# Reading a Minibinder's Interface with an Anti-Sigma Factor

The binder covers a largely helical surface of an Rsd/AlgQ family anti-sigma factor from an Oceanospirillaceae bacterium, where a hydrophobic patch lies between acidic side chains.

Target sequence: MDTDIKSELDQELNNAIDRWLVERQQLLSQYIDLPQMSIGGDVLAAVHRLCEALVDYTSHGHFQVYEQLLLVITKRDEAKEAPLKQLLAKINATTDRILVFDDEYGDVEKLSIQDVGHFTKRLSKLGEDLTARFNYEDDFMALYDGVSISQISHN

Starting binder, 85 residues: EKFKFKRRKYKNPGMITLMDGLRLFMSLLDRKIRNGSKNAGERVEFFIEYLYYRAYVEKVSEEELEEFMEFLEEELEKMIEFYSQ

Computed backbone of the complex, before any changes:
């Protein structure tokens, strides 16, 4: 009974993580495609979609995925709550930096690219901030998988 | 011009944690409204679900959570009114 319930909760969380990681792949695809677009083409629509994806990805992490991870991990081992909260603080710090791009390019009424060099520099900085965030998120998920992986790996 | 959210101060650490989440959520919601997104209502529903989980983890009482939810509703109404003008 308890094993079946735990397996169902883990399966629901694994499914949520899988869907969330698909969103991450889609966000990265949008990011990678932007430098390859002609500035005079549909680039403004692509930047708008990237900004929407940034806000949606960060919101999905903060208010759905991280909380389910925290709940499941700490129910297994309360000692992991402190290191998880430290990872969340690092993730939160990247949120502000990632949203600087949205501050400049996310307002649909004011969206323009008047300085390609500046835009390229901002896009490069966004990539760095996303990489840092994804690394912290991977560390967070490793604490979830580490309970399962640790049981296997120590054979 | 954008909506300016003013947080409420709490001494209870669990309530401080809920307020930190609300500050971030209101910032993200403001961006969604200003970028023309149509799914803001759905995001409020997800945030309410987050609040119940977080309140449980932080051992926030039902009375404290009810007061927080009333504050949340008031701030959402202010934001809606702000962008309706």
């Amino acid at each position: 009974m308890d094993t079946d319930i735990k397996s169902e909760l883990d399966q629901e969380l694994n499914n949520a993580i899988d869907r969330w990681l698909v969103e991450r792949q889609q966000l990265l695809s949008q990011y990678i495609d932007l430098p390859q677009m002609s500035i005079g083409g549909d680039v403004l629509a692509a930047v708008h979609r990237l900004c929407e994806a940034l806000v949606d990805y960060t919101s999905h992490g903060h208010f759905q995925v991280y909380e389910q991870l925290l709940l499941v991990i700490t129910k297994r081992d309360e000692a992991k709550e402190a290191p998880l909260k430290q990872l969340l603080a690092k993730i939160n710090a990247t949120t502000d930096r990632i949203l600087v791009f949205d501050d400049e390019y996310g307002d649909v009424e004011k969206l323009s690219i008047q300085d390609v060099g500046h835009f390229t520099k901002r896009l490069s900085k966004l990539g760095e901030d996303l990489t840092a965030r994804f690394n912290y998120e991977d560390d967070f998920m490793a604490l979830y998988d580490g309970v399962s992986i640790s049981q296997i790996s120590h054979n | 011009e954008k909506f300016k959210f003013k947080r409420r101060k709490y001494k209870n650490p669990g309530m401080i944690t809920l307020m930190d989440g609300l500050r971030l959520f209101m910032s993200l919601l403001d961006r969604k409204i200003r970028n023309g997104s149509k799914n803001a209502g759905e995001r409020v529903e997800f945030f309410i679900e987050y609040l119940y989980y977080r309140a449980y983890v932080e051992k926030v009482s039902e009375e404290e959570l009810e007061e927080f939810m009333e504050f949340l509703e008031e701030e959402l109404e202010k934001m809606i009114e702000f962008y309706s003008q």

All structures and outcomes here are model predictions, so experiments might tell a different story.

At the start, binder L24 and F25 on helix 1 join F47 and Y50 on helix 2 around target F63. On the flanks, binder R31 pairs with target D102 and D103, binder K32 and R43 with target D56, and binder R54 with target E67. Each mutant is built from the best binder so far, the incumbent, and judged against it.

## The hydrophobic patch and its flanks

Suppose someone claims that L28V+N39H improves the starting binder. Do you agree?

Result: Disagree; predicted binding is worse. Binder L28 reaches target V55, S59 and L99, whereas the shorter valine reaches only V55. Loop residue 39 loses a marginal contact, the pose shifts, and binder R31 loses its hydrogen bond to the target backbone.

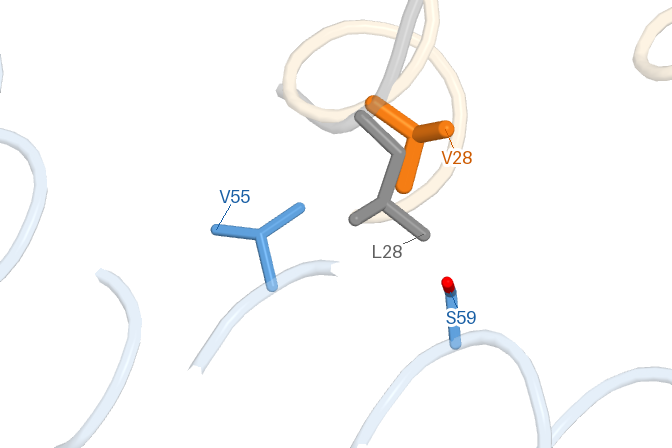
L28V near target V55 and S59, with the old binder overlaid on the new pose (old side chain gray, new orange, target blue). Throughout, dashed lines are the polar contacts of just the one model drawn; only those that persist from model to model count as bonds in the text.

Is there any binding benefit from R54A+V57R?

Result: Yes, a predicted benefit, and this mutant becomes the incumbent. The salt bridge to target E67 passes from binder position 54 to 57, a helical turn along. The new arginine also lies against target L70, which may outweigh its closeness to positively charged target K85.

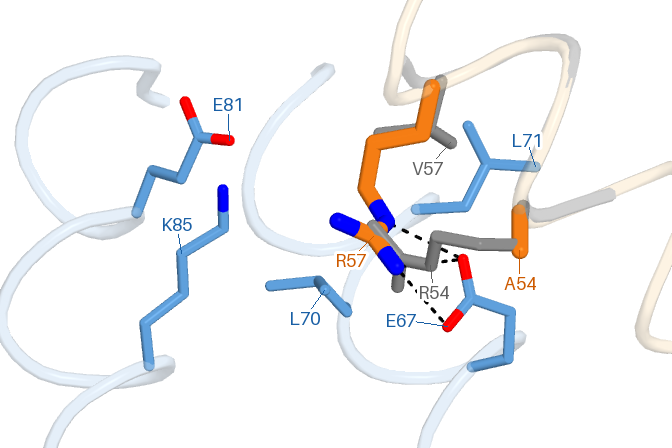
R54A+V57R with target E67, L70, L71, E81 and K85.

With F25M+A54Y, would the binder hold on more firmly?

Result: No, far less firmly, by prediction. No reliable pose emerges, so contacts cannot explain why. Removing an aromatic partner of target F63 and adding bulk beside target E67 are both possible causes.

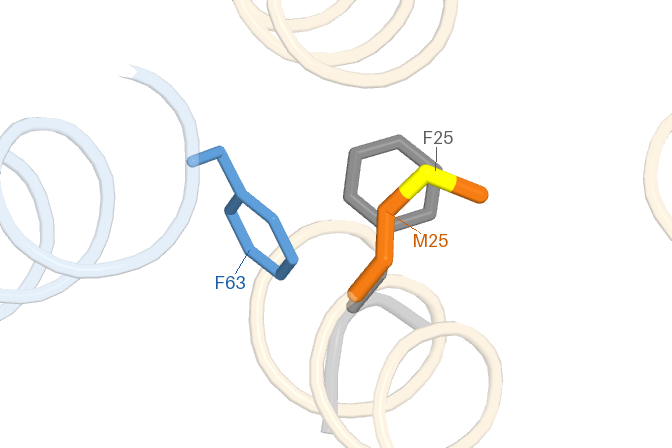
F25M beside target F63.

Should F46H+A54N+E58H count as a gain-of-binding mutant?

Result: No, it shows a large computed loss. Binder N54 hydrogen-bonds to target E67, but H58 gives up the salt bridge to target K85. The pose shifts, separating binder L28 and R31 from target L99: mutations on one helix can disturb the other's contacts.

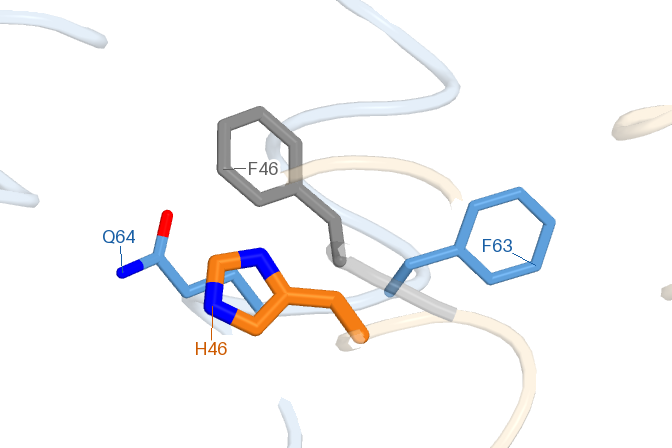
F46H beside target F63 and Q64.

Is complex formation favoured or disfavoured by R31I+R57H?

Result: Disfavoured, in the model. Binder I31 preserves the packing but cannot form salt bridges to target D102 and D103. Binder H57 trades the bridge to target E67 for a hydrogen bond to target E81. Lost charge pairing is a plausible cost.

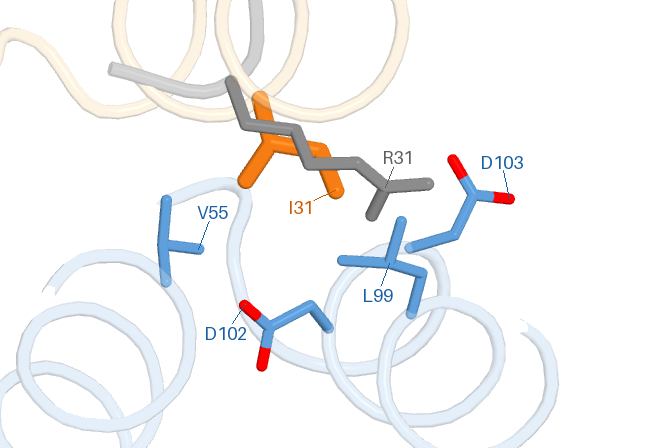
R31I with target V55, L99, D102 and D103.

May I ask whether R31K+N39H+A54M is bad news for binding?

Result: Yes, the prediction is bad news. Binder K31 keeps arginine's partners, and M54 rests against target E67. Binder L28 does lose target V55, but the contacts offer no clear explanation.

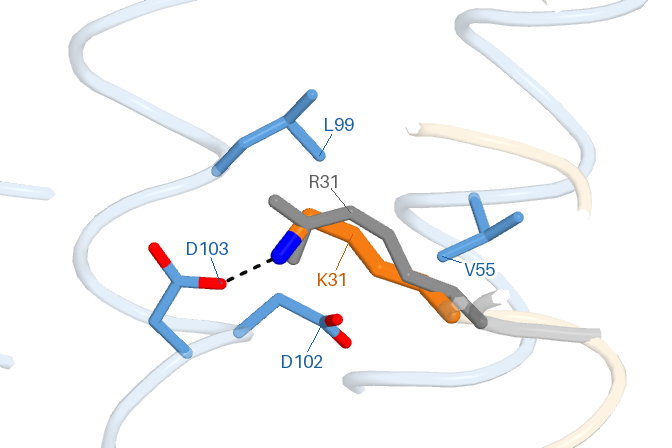
R31K with target V55, L99, D102 and D103.

## Around target H62 and F63

The claim is that L24K+Y50Q beats the incumbent. Agree or disagree?

Result: Disagree; modelled binding is far worse. Binder position 24 leaves target H62 and F63 to pair with target D96, while Q50 stays on target F63 without an aromatic ring. A new salt bridge apparently cannot repay the lost hydrophobic packing.

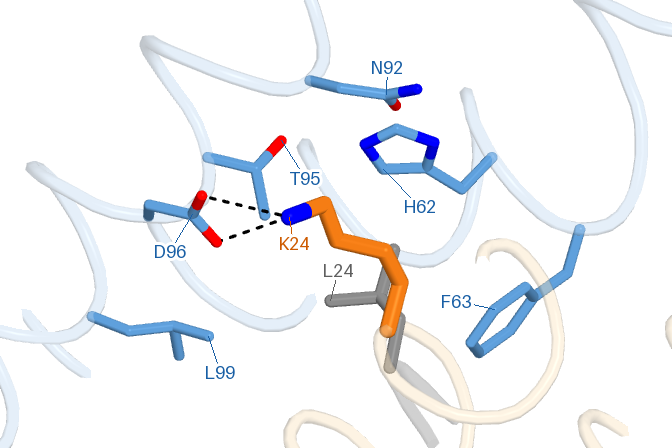
L24K with target H62, F63, N92, T95 and D96.

Does L28F+K32Y bring any benefit?

Result: No predicted benefit, no harm, and the incumbent stays. Binder F28 spreads onto target T58, H62, F63 and T95. Binder Y32 exchanges the salt bridge to target D56 for a hydrogen bond to target S59. The mutations may offset each other, or each may matter little.

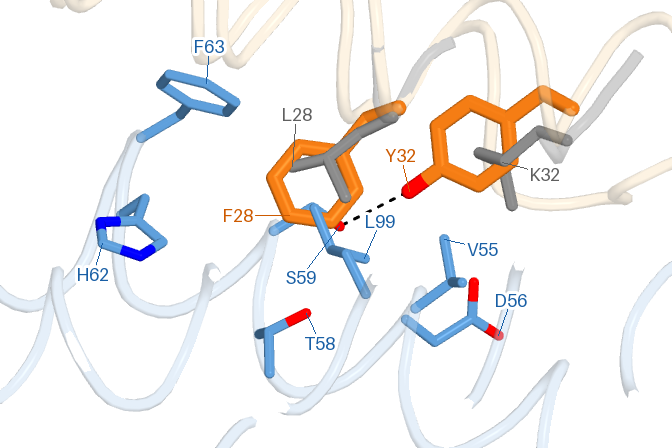
L28F+K32Y with target V55, D56, S59, H62 and F63.

If the binder carried L24F+R31V+Y50H, would its grip be firmer?

Result: No, it is expected to be far weaker. The binder cannot be placed with confidence, leaving no new contacts to interpret. These mutations alter partners of target F63 while removing the charge facing target D102 and D103.

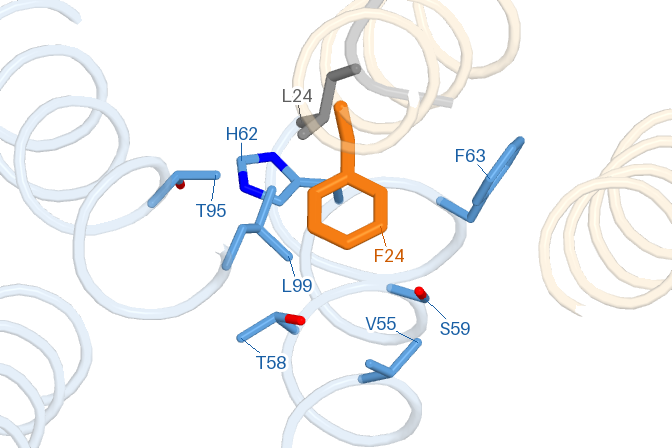
L24F with target H62, F63, T95 and L99.

Would you call L24Y+R43M+R57K a gain in binding?

Result: No, it loses predicted binding. Binder Y24 meets target T95 instead of H62 and F63, so this ring may fit less well than leucine. Binder M43 touches target S59 but forfeits the bridge to target D56, and K57 only grazes target E67.

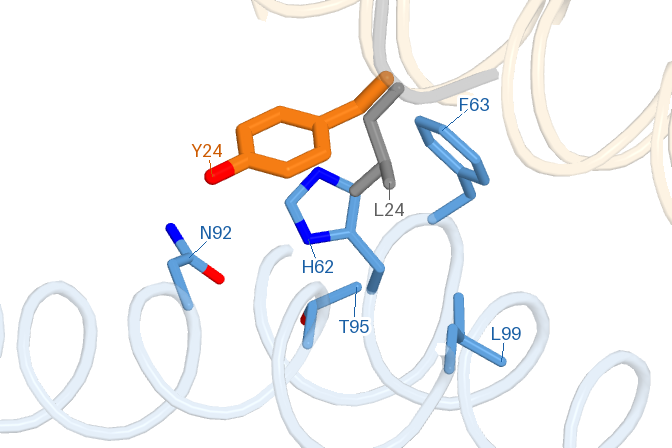
L24Y with target H62, F63 and T95.

Does F47Q+Y50F+R57P favour or disfavour the complex?

Result: The complex is strongly disfavoured in the model, with no dependable pose to inspect. Chemistry suggests suspects: glutamine replaces a hydrophobic partner of target F63, and proline removes a salt bridge and may distort helix 2. Y50F cannot be judged separately.

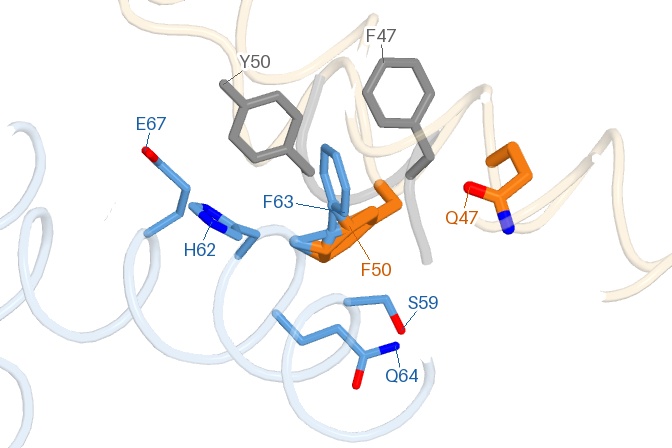
F47Q+Y50F with target F63, Q64 and E67.

Is R23E+R43L+F46D bad news for the binder?

Result: No, it is very good news: predicted binding is far better, and this is the new incumbent. Binder L43 gives up the bridge to target D56 and joins the cluster on target F63. Binder D46 adds a hydrogen bond to target Q64, while binder E23 has no stable contact. Matching nonpolar to nonpolar and polar to polar may explain the gain, though no mutation is isolated.

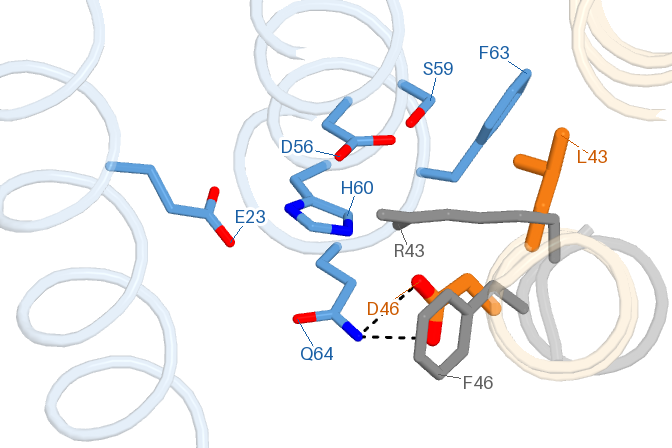
R43L+F46D with target D56, S59, H60, F63 and Q64.

## The target's G106 loop and the helix 2 contacts

Someone claims that N35R+Y53A outperforms the incumbent. Do you agree?

Result: Agree; computed binding improves, and both mutations are carried forward. Binder R35, on helix 1, keeps a hydrogen bond to the backbone of target G106 and adds salt bridges to target D102 and D107. Binder A53 sheds most of tyrosine's contacts, including target L9, E12 and L71. The added charge pairing plausibly helps, but the pair shares the credit.

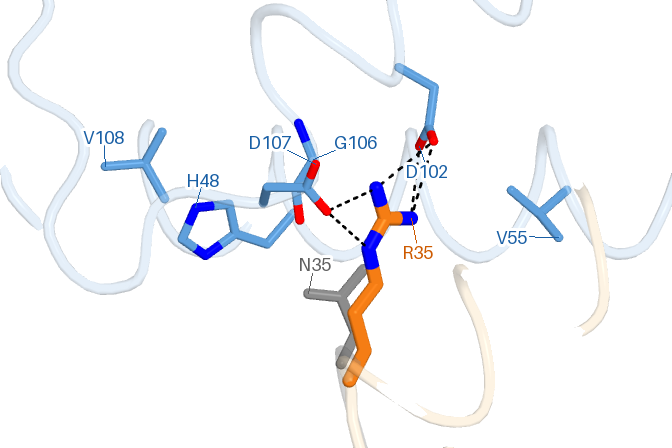
N35R with target H48, D102, G106 and D107.

Is anything gained from A53R+R57T?

Result: Neither benefit nor harm is predicted, so the incumbent stands. Binder T57 replaces salt bridges to target E67 and E81 with a hydrogen bond to E67, while binder R53 settles against target E67 and Q68. One change may compensate for the other.

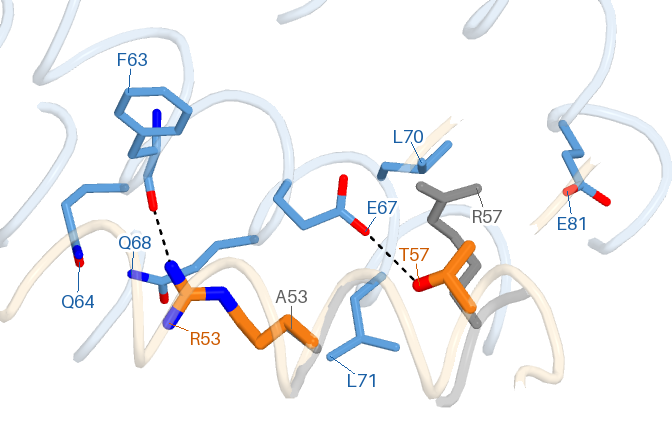
A53R+R57T with target E67, Q68, L70 and E81.

Would K2M+L43H make the binder hold more firmly?

Result: No, about as firmly as before in the model, and neither mutation is kept. Binder loop residue 2 loses only a faint contact. Binder H43 stays against target F63 and hydrogen-bonds to target S59, suggesting that leucine is not the only fit here.

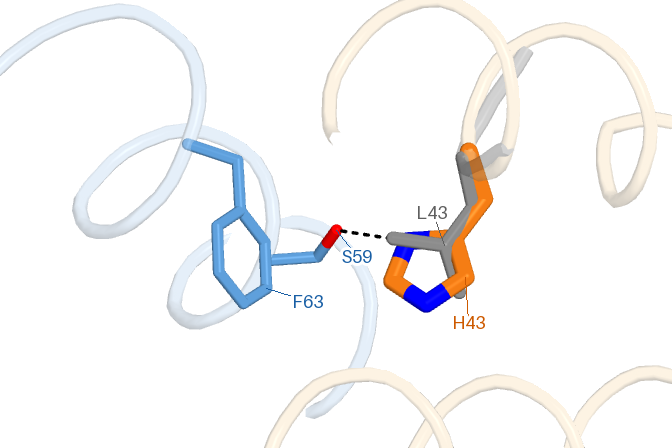
L43H beside target S59 and F63.

Does F25I+R35D qualify as a gain of binding?

Result: No, the predicted loss is large. Binder I25 still touches target F63, but D35 puts a negative charge beside target D102, probably replacing attraction with repulsion. Binder R34 also loses its bridge to target D107.

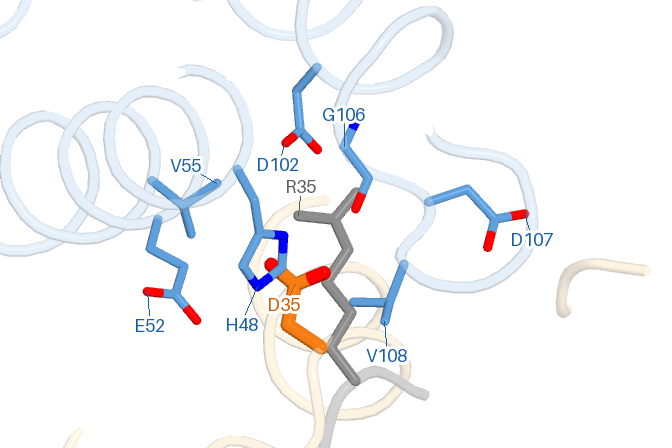
R35D with target D102, G106 and D107.

Is association favoured or disfavoured by R35G+D46H?

Result: Disfavoured, as computed. Binder G35 makes a backbone hydrogen bond to target H48 but has no side chain for salt bridges. Binder H46 still hydrogen-bonds to target Q64, which points suspicion toward position 35 without settling the matter.

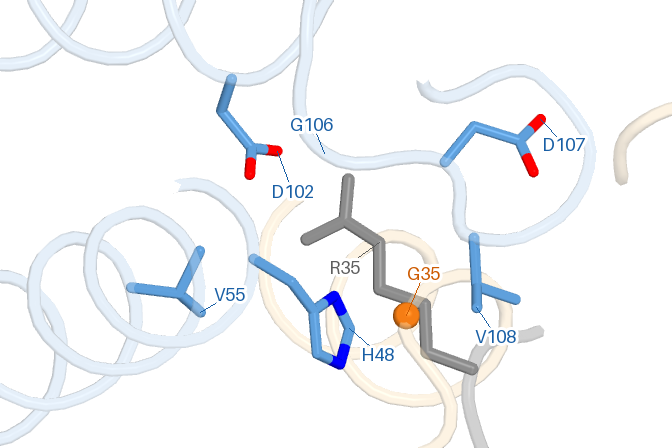
R35G with target H48, D102, G106 and D107.

Tell me, is G21V+R35Y+D46T bad news for binding?

Result: Yes, weaker binding is predicted. Binder V21 remains marginal, and T46 trades target Q64 for F63. Binder Y35 lies across target H48, C51, E52 and V55 and hydrogen-bonds to target D102, but arginine's salt bridges are gone. Broader packing seemingly fails to replace the lost polar pairings.

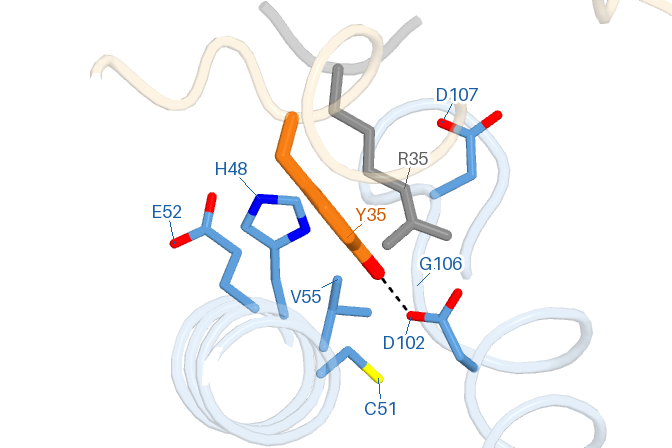
R35Y with target H48, C51, E52, V55 and D102.

## The whole interface

The best design combines R54A+V57R, R23E+R43L+F46D and N35R+Y53A. It is predicted to bind far better than the start, with a confidently modelled interface.

Final sequence: EKFKFKRRKYKNPGMITLMDGLELFMSLLDRKIRRGSKNAGELVEDFIEYLYAAAYREKVSEEELEEFMEFLEEELEKMIEFYSQ

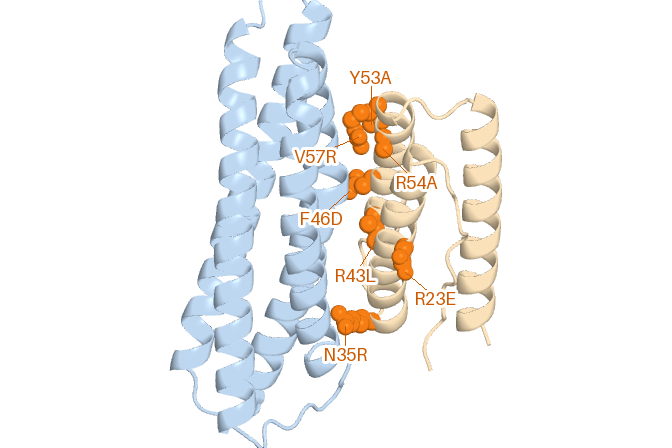
The final complex, target pale blue and binder pale orange, with side chains that differ from the start as orange spheres.

So what does this target want? The predictions favour a hydrophobic cluster around target F63, supplied by binder L24, F25, L43, F47 and Y50, with L28 alongside on target S59 and L99. Histidine at 43 and phenylalanine at 28 appear tolerated in the combinations tried.

Around that centre, they favour positive side chains facing acids: binder R31, R34 and R35 toward target D102, D103 and D107, and binder K32 toward target D56. On helix 2, binder R57 pairs with target E67 and E81, though threonine does about as well when accompanied by binder R53. Binder D46 offers target Q64 a hydrogen-bond partner, and binder E58 complements target K85.

They argue against lysine or aromatic rings at binder position 24, replacing the arginines at 31 and 35 (especially with an acid at 35), stripping aromatic partners from target F63, and proline in helix 2. Each warning rests on combined mutations, so the blame on any single position remains an inference.